How does a small helical protein grip a surface made largely of loops? This site, on a CoA-binding domain-containing protein from Pichia, mixes nonpolar side chains with charges and exposed backbone, so a binder must cover greasy surface without stranding polar groups. All structures and binding outcomes here are computed, and none is measured.

Target sequence: MFFAPGRKYAVLGASTNRGKFGNKILRWYINHKLPVKPINPSAEEVEGVKAYPTLNKYIEDLSISDEPIGVSVVTPPQVSFEMFKEVLEKRNADKIASIWFQPGSFDSKVVKYVIEKLGVSKDSVISNNDCILVSGEGKLRDEI

Starting binder, a 93-residue minibinder: SRLERRLRAIEQALEDFVAEPPVRGLFSDDGDGSPETQRDQAELIAIMRDFKAAERAVEALSDPSSPAGLDLERSLDRIRAAFDELVEAVAAR

A model of the two together, with the target as the first chain:
């Protein structure tokens, strides 16, 4: 399952540009009252929310009592792969509970990596070209 | 059934379309954010929403020859036509 009660979220590729898809996804989380942080290499905030340059920087700010996070991926496959590789290198794999790859953000290499190396359950990885703006409300209702 | 085959055909066409590099920017952060890109994003999202609704309706349908089944055939016609138009519009740029 991608959503869970009390889970916090990240948007990997959350742009400050409201015309870009990463910004629209961040706003989807905000509008649904889900705790979310934008991951953006240079912005200090996006849509009024503190941004982090990497997933590891966000994970470092989590409290010990925080559950592992869900990640919406909007970055190209190569960028996504390098980000998840860094998570594993910093021994933060257990801090990722679920991953939703937006259409065009994945290939077989990165999906295999997050399941086999990072250890995210196959049932918690969405890589079927489903879009959160299309199916997110229904999944949220079904999973919470 | 015919409705199920049509759903699978549209689903495969959507998967093929979003896999192509020129379209990747519609659902990723490497798009240009232009009004044209935003229009294409909105249209594709609308098509996908209509497809998901049709998929649920087909799964719930007991008689494909009923008025509901015929309405679903027409819905799939509209979805496919809208998708084909979008594909052509994106390709023309």
């Amino acid at each position: 399952m991608f959503f869970a009660p009390g889970r916090k979220y990240a948007v990997l590729g959350a742009s400050t540009n409201r015309g870009k898809f990463g910004n629209k996804i961040l706003r989807w989380y905000i509008n649904h009252k889900l705790p979310v942080k934008p991951i953006n290499p240079s912005a200090e905030e996006v849509e009024g929310v503190k941004a982090y340059p990497t997933l590891n920087k966000y994970i470092e700010d989590l409290s010990i009592s925080d559950e592992p996070i869900g990640v919406s991926v909007v970055t190209p496959p190569q960028v996504s792969f390098e980000m998840f590789k860094e998570v594993l290198e910093k021994r933060n794999a257990d801090k990722i509970a679920s991953i939703w790859f937006q259409p065009g953000s994945f290939d077989s290499k990165v999906v295999k990596y997050v399941i086999e190396k990072l250890g995210v359950s196959k049932d918690s990885v969405i890589s079927n070209n489903d879009c959160i703006l299309v199916s997110g409300e229904g999944k949220l209702r079904d999973e919470i | 059934s015919r409705l199920e085959r049509r759903l699978r055909a549209i689903e495969q066409a959507l998967e093929d379309f979003v896999a192509e590099p020129p379209v990747r920017g519609l659902f990723s952060d490497d798009g240009d954010g232009s009004p044209e890109t935003q229009r294409d994003q909105a249209e594709l999202i609308a098509i996908m929403r209509d497809f998901k609704a049709a998929e649920r309706a087909v799964e719930a349908l007991s008689d494909p020859s009923s008025p509901a089944g015929l309405d679903l055939e027409r819905s799939l016609d509209r979805i496919r036509a809208a998708f084909d138009e979008l594909v052509e519009a994106v390709a023309a740029r």

Mutations are always in the binder. Each variant is built on, and compared with, the incumbent, the best design so far.

## Variant 1

Binder V18, in helix 1, rests against target P103 and N129. After V18→I, how well is the binder predicted to bind?

Result: Probably about as well as before, so the incumbent stays. I18 keeps P103 but loses N129; the extra carbon seems to add little.

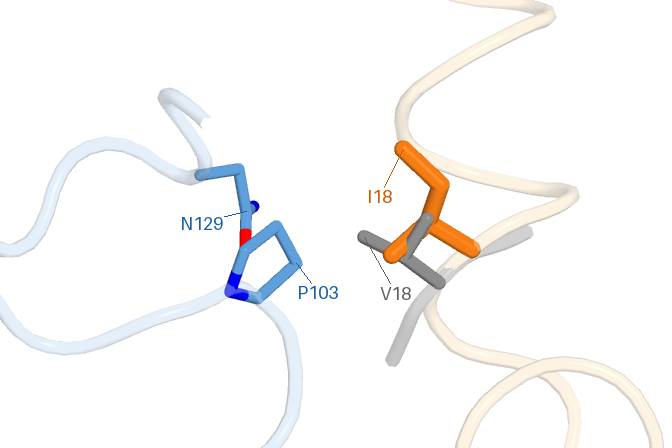
V18→I beside target P103 and N129, with the old side chain gray, the new one orange and target residues blue. Only one of the repeated predictions is pictured each time, with dashes for its possible hydrogen bonds; the text counts only contacts that most of the models share.

## Variant 2

Binder M48, in helix 3, leans on target V134. Does M48→S leave predicted binding intact?

Result: No, it impairs it severely, and the variant is dropped. No reliable binding arrangement emerges. Small, polar serine probably cannot replace methionine's long nonpolar side chain.

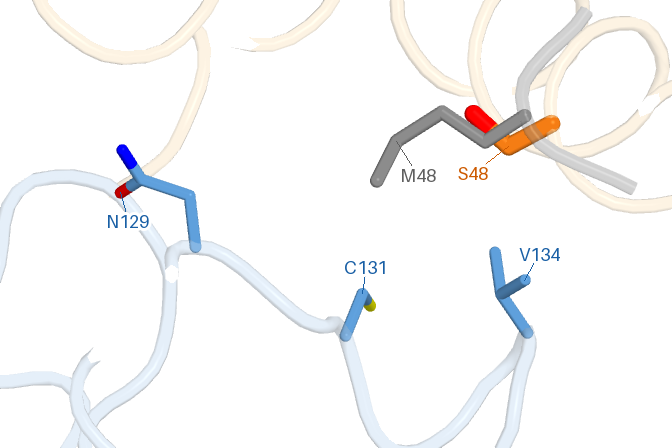
M48→S with target N129, C131 and V134.

## Variant 3

Binder F27, in helix 2, contacts target F21, P103 and C131, while the binder's loop residue D32 grazes target N17 and K20. Is binding predicted to be better with F27→Y + D32→E?

Result: No, far worse, and neither is kept. The binder's placement becomes uncertain. A hydroxyl may suit this nonpolar patch poorly, but either mutation could be responsible.

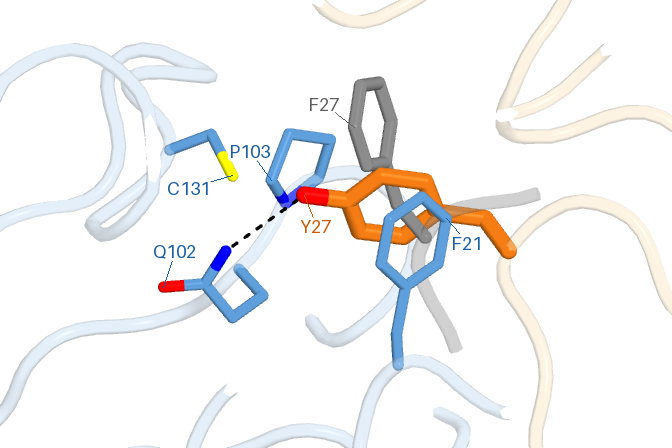
F27→Y with target F21, Q102, P103 and C131.

## Variant 4

Binder V18 touches target P103 and N129, and binder L26, in helix 2, brushes target F21. Is V18→T + L26→R favourable or unfavourable for predicted binding?

Result: Strongly unfavourable, so both are discarded. The complex cannot be modelled with confidence. Both mutations bring polarity near nonpolar target rings, a plausible but inseparable cost.

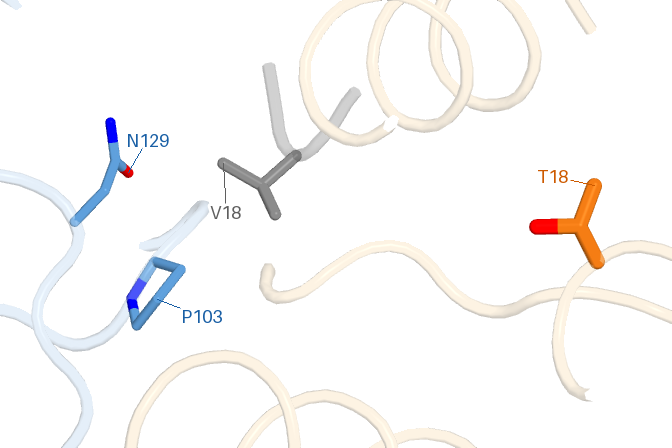
V18→T, laid onto the incumbent's pose, with target P103 and N129.

## Variant 5

Binder F27 meets target F21, P103 and C131. The binder's loop residue D29 touches target G13 and V74, hydrogen-bonding to the latter backbone to backbone. What binding outcome is expected from F27→Y + D29→G?

Result: Impaired binding; the incumbent stands. Y27 retains only P103. G29 keeps the backbone bond, which needs no side chain, but loses its other packing. Binder S28 reaches target S105, while binder I45 and M48 leave target L133 and V134, suggesting a shifted fit.

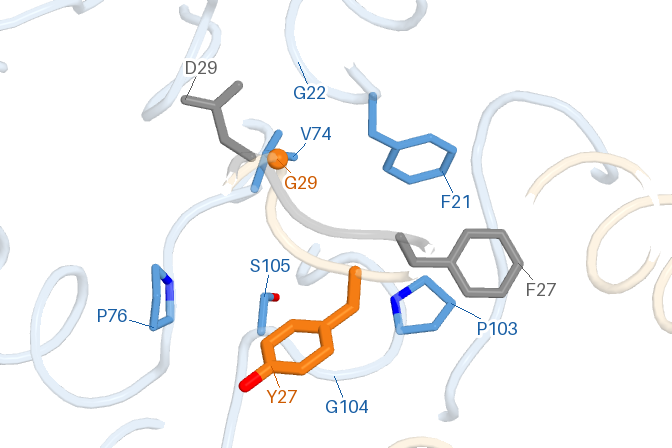
F27→Y + D29→G with target F21, V74, P103 and nearby residues.

## Variant 6

Binder F27 spans target F21, P103 and C131. After F27→A alone, how well is the binder predicted to bind?

Result: Probably less well, and F27 stays. A27 reaches only P103. Binder R24 gains target P77, but binder I45 and M48 again lose their target partners. The phenyl ring apparently helps seat helix 3 as well as making its own contacts.

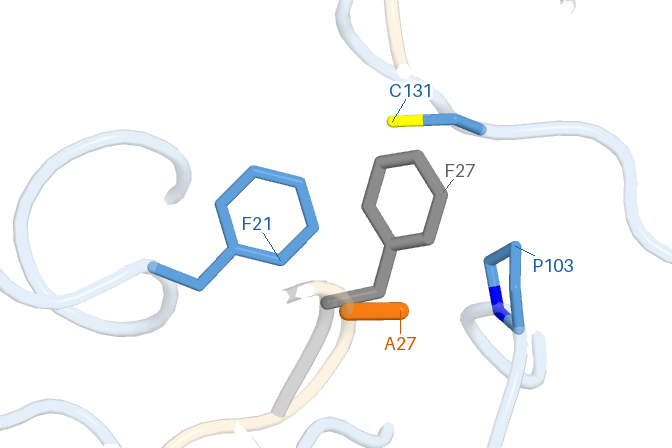
F27→A with target F21, P103 and C131.

## Variant 7

Binder V18 sits against target P103 and N129, and binder I45, in helix 3, against target L133. Does V18→M + I45→V leave predicted binding intact?

Result: Yes, essentially untouched, and neither is adopted. M18 keeps only P103, and V45 trades L133 for target F21. Binder F27, S28 and Q41 gain contacts with target Q102, V74 and F21, respectively. Both mutated positions seem to tolerate some nonpolar variation.

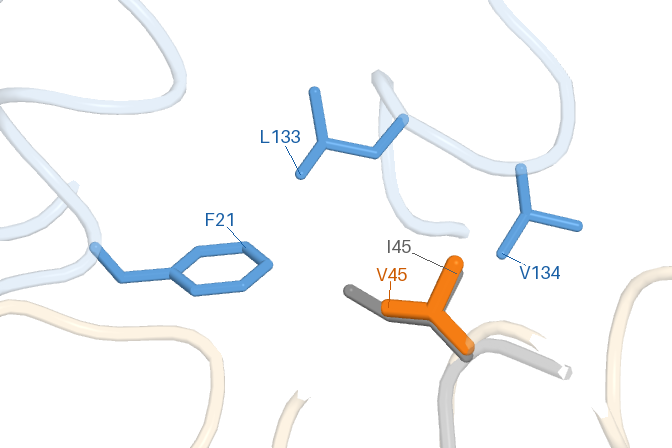
I45→V with target F21, L133 and V134.

## Variant 8

Binder E15, in helix 1, only skims target N129, while binder I45 contacts target L133. Is binding predicted to be better with E15→D + I45→E?

Result: No, much worse, and the pair is rejected. No dependable bound structure results. Placing a carboxylate against leucine is the likelier problem, since it must shed water without gaining a polar partner.

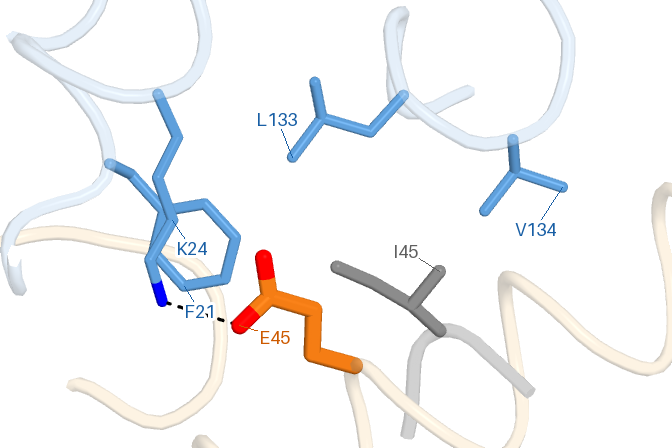
I45→E with target F21, K24, L133 and V134.

## Variant 9

Binder E15 lies at the fringe of target N129, and binder V18 touches target P103 and N129. Is E15→D + V18→I favourable or unfavourable for predicted binding?

Result: Favourable, and this becomes the incumbent. D15 hydrogen-bonds to N129, while I18 contacts both P103 and N129. Since V18→I alone looks neutral, the shorter acid probably makes the difference by positioning its carboxylate better.

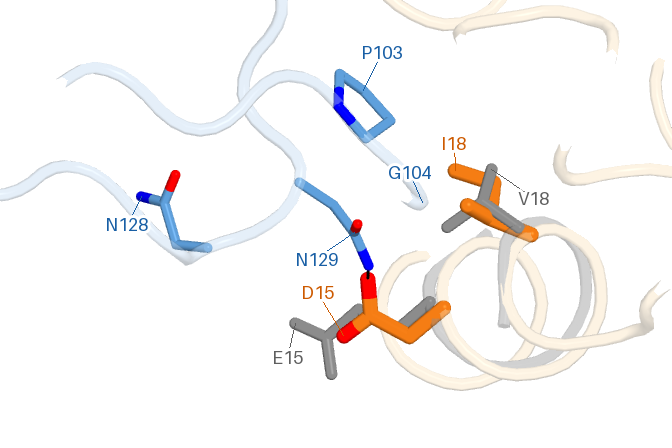
E15→D + V18→I with target P103, G104, N128 and N129.

## Variant 10

Binder L26 brushes target F21. Binder R49, in helix 3, hydrogen-bonds to the backbone of target L133 and lies against target V134. What binding outcome is expected from L26→M + R49→W?

Result: Greatly impaired binding; neither is retained. The binder finds no convincing placement. Rigid tryptophan may be unable to reproduce arginine's reach to the backbone, though M26 could contribute.

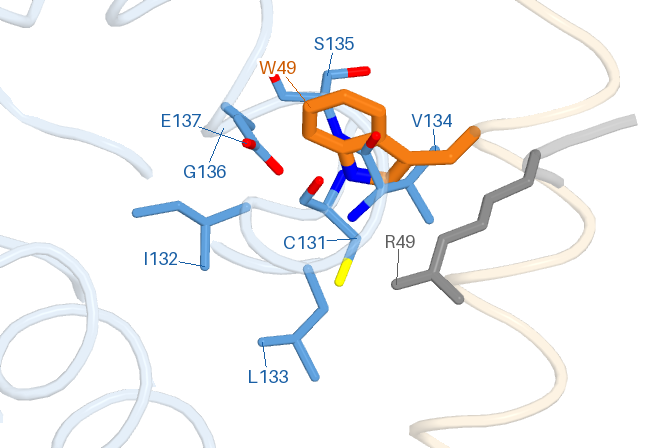
R49→W, laid onto the incumbent's pose, with target C131 through E137.

## Variant 11

Binder I18 touches target P103 and N129, and the binder's loop residue G33 grazes target G19 and K20. After I18→V + G33→F, how well is the binder predicted to bind?

Result: Probably far less well, so the incumbent stays. V18 keeps only P103. F33 and binder D29 meet K20, but binder G31 loses its backbone hydrogen bond there, and binder D29 and Q38 leave target G13 and G19. Valine serves in the starting design, so distortion of the loop by phenylalanine is the likelier cause.

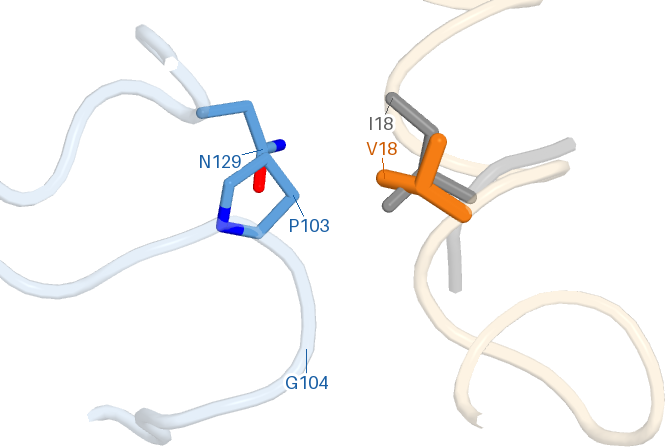
I18→V with target P103, G104 and N129.

## Variant 12

The binder's loop residue S28 makes glancing contact with target F21 and V74. Does S28→T leave predicted binding intact?

Result: Yes, and it improves it, giving a new incumbent. T28 nestles against target V74, G104 and S105. Binder D29 gains hydrogen bonds to target S15, including its backbone, and to the backbone of target G22. The added methyl probably fills space and steadies the loop.

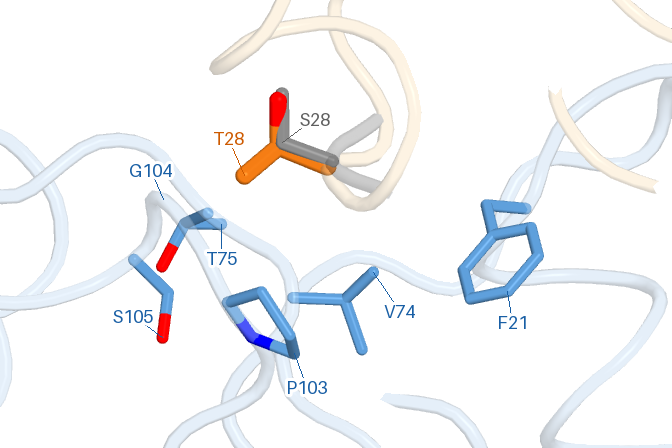
S28→T with target V74, G104, S105 and nearby residues.

## Variant 13

Binder I45 now contacts target F21, L133 and V134; binder F51, also in helix 3, has no lasting target contact. Is binding predicted to be better with I45→L + F51→L?

Result: No, about the same, and neither is kept. L45 loses V134, and L51 stays off the target. Binder F83 and D84 engage target N129, and binder D29 gains target V74, but binder D15, R24 and F27 lose contacts with target N129, G104 and C131. Gains and losses may cancel.

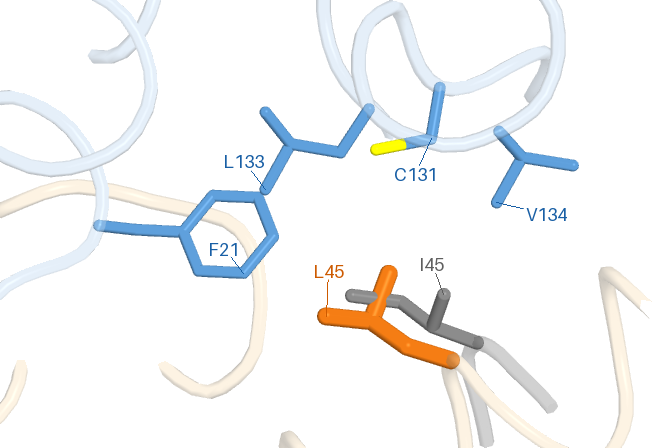
I45→L with target F21, C131, L133 and V134.

## Variant 14

Binder M48 still leans on target V134. In this incumbent, is M48→S favourable or unfavourable for predicted binding?

Result: Unfavourable, so M48 stays. S48 still touches V134 and binder D29 gains target V74, so the contacts do not explain the decline. Serine presumably fills the space less completely.

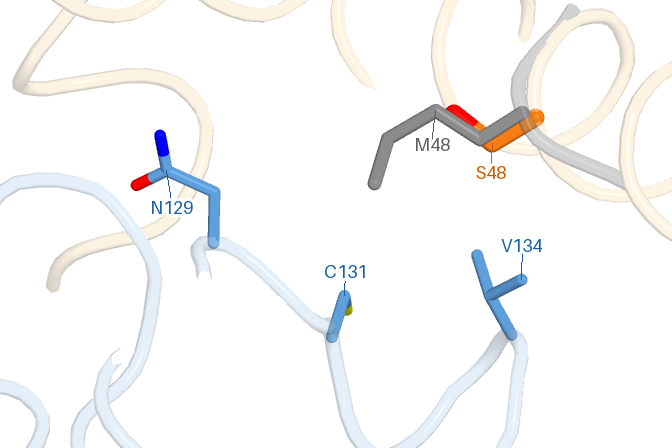
M48→S with target N129, C131 and V134.

## Variant 15

Binder F27 contacts target F21, P103 and C131, while binder R49 touches target V134 and bonds to the backbone of target L133. What binding outcome is expected from F27→W + R49→E?

Result: Impaired binding; both are dropped. W27 keeps the ring's partners. E49 keeps V134 but loses the backbone bond, plausibly because a carboxylate cannot donate one. Binder T28 and D29 gain some contacts, but D29's bonds to target S15 and G22 weaken or vanish, and binder Q38's bond to target K24 goes. Neither mutation can be blamed alone.

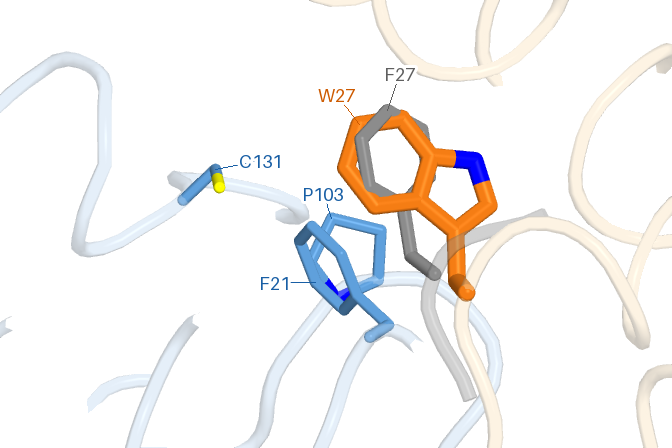
F27→W with target F21, P103 and C131.

## Variant 16

Binder I45 meets target F21, L133 and V134, and binder K52, further along helix 3, skims target D130, V134 and S135. After I45→L + K52→R, how well is the binder predicted to bind?

Result: Probably better, and this becomes the incumbent. L45 contacts target F21 and C131. R52 lies against D130 and V134, forms a salt bridge with D130 and hydrogen-bonds to the backbone of target N128. Binder T28 and D29 gain target T75, while binder F27 loses C131 and D29 loses target S15. Arginine's broad, hydrogen-donating tip is the likely benefit, though it is not tested alone.

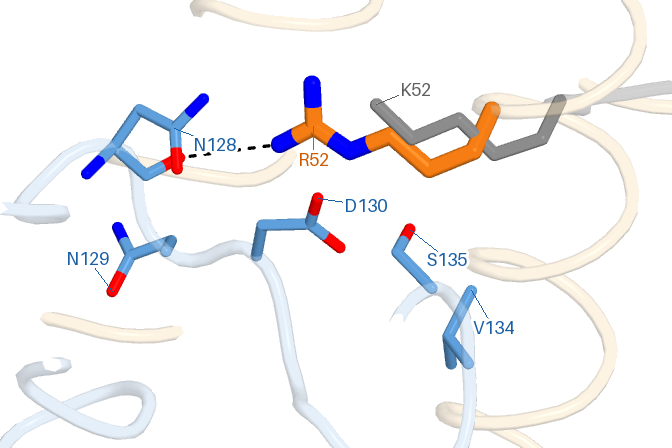
K52→R with target N128, N129, D130, V134 and S135.

## Variant 17

Neither binder G25, in helix 2, nor binder I47, in helix 3, consistently touches the target. Does G25→A + I47→V leave predicted binding intact?

Result: Yes, and it improves it, so both are carried forward. Neither new residue engages the target, leaving the gain unexplained by contacts. Alanine may stabilise the helix better than glycine.

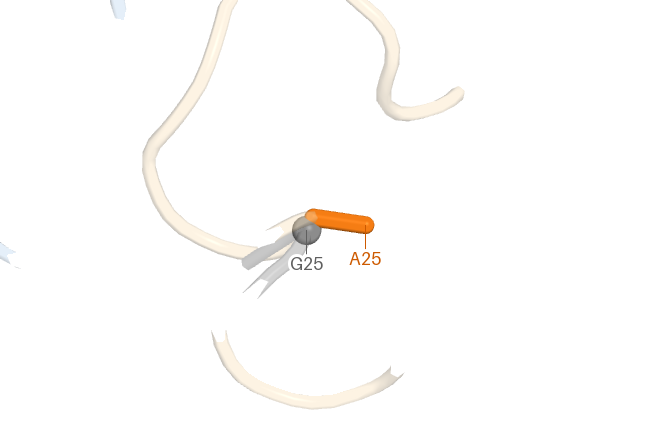
G25→A, with no target residue close enough to draw.

## Variant 18

The binder's loop residue G31 hydrogen-bonds through its backbone to target K20, and binder M48 now rests on target P103. Is binding predicted to be better with G31→S + M48→S?

Result: No, far worse, and the incumbent stands. S31 keeps the bond, but S48 merely grazes target V134. Binder D29 gains a backbone bond to K20, while binder Q38 loses its bond to target K24. Losing methionine's bulk fits the earlier declines, though S31 may add to this one.

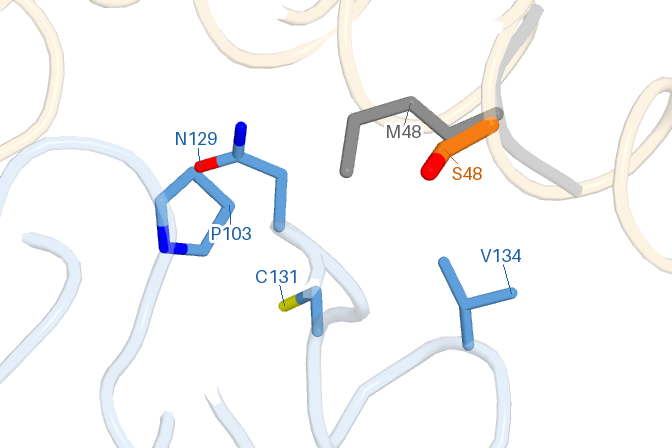
M48→S with target P103, N129, C131 and V134.

## Variant 19

Binder E20, in a loop, and binder A57, in helix 3, make no persistent target contact. Is E20→Q + A57→G favourable or unfavourable for predicted binding?

Result: Neither; it looks neutral, and the incumbent stays. Both positions remain clear of the target, which probably explains the indifference.

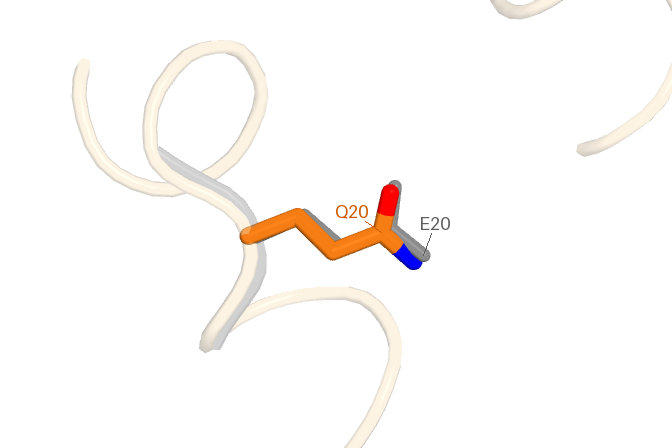
E20→Q, with no target residue close enough to draw.

## What the target favours

The best design is variant 17, carrying E15→D + V18→I + G25→A + S28→T + I45→L + I47→V + K52→R. Its interface is confidently modelled, and it is predicted to bind far better than the starting design.

Final binder: SRLERRLRAIEQALDDFIAEPPVRALFTDDGDGSPETQRDQAELLAVMRDFRAAERAVEALSDPSSPAGLDLERSLDRIRAAFDELVEAVAAR

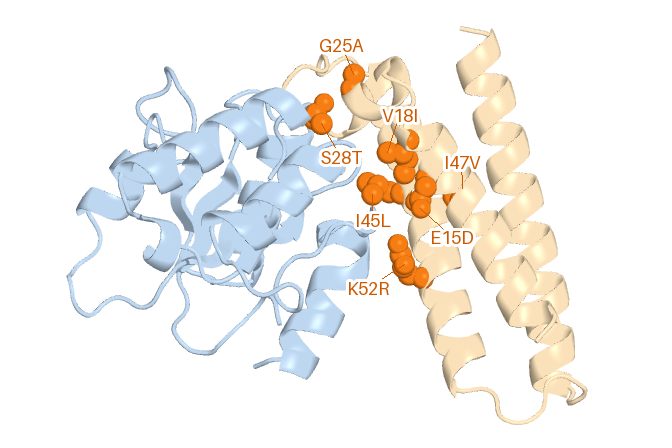
The final complex, with the target pale blue, the binder pale orange and side chains that differ from the start as orange spheres.

The predictions favour a nonpolar centre against target F21, P103 and C131: phenylalanine at binder position 27, methionine at 48 and aliphatic side chains at 18 and 45. In the binder's loop, they favour threonine at 28, fitted against target V74 to P76, G104 and S105, with binder D29 and G31 making backbone hydrogen bonds to target V74 and K20.

Around this centre, the favoured design places polar groups beside specific partners: binder D15 with target N129, binder Q38 with target K24, binder R49 with the backbone of target L133, and binder R52 with target D130 and the backbone of N128.

The clearest predicted penalties come from shrinking binder F27 or M48. With less certainty, because these mutations come in pairs, the predictions also disfavour tyrosine or tryptophan at 27, charge at 45, bulk at 33 and replacing the arginine at 49.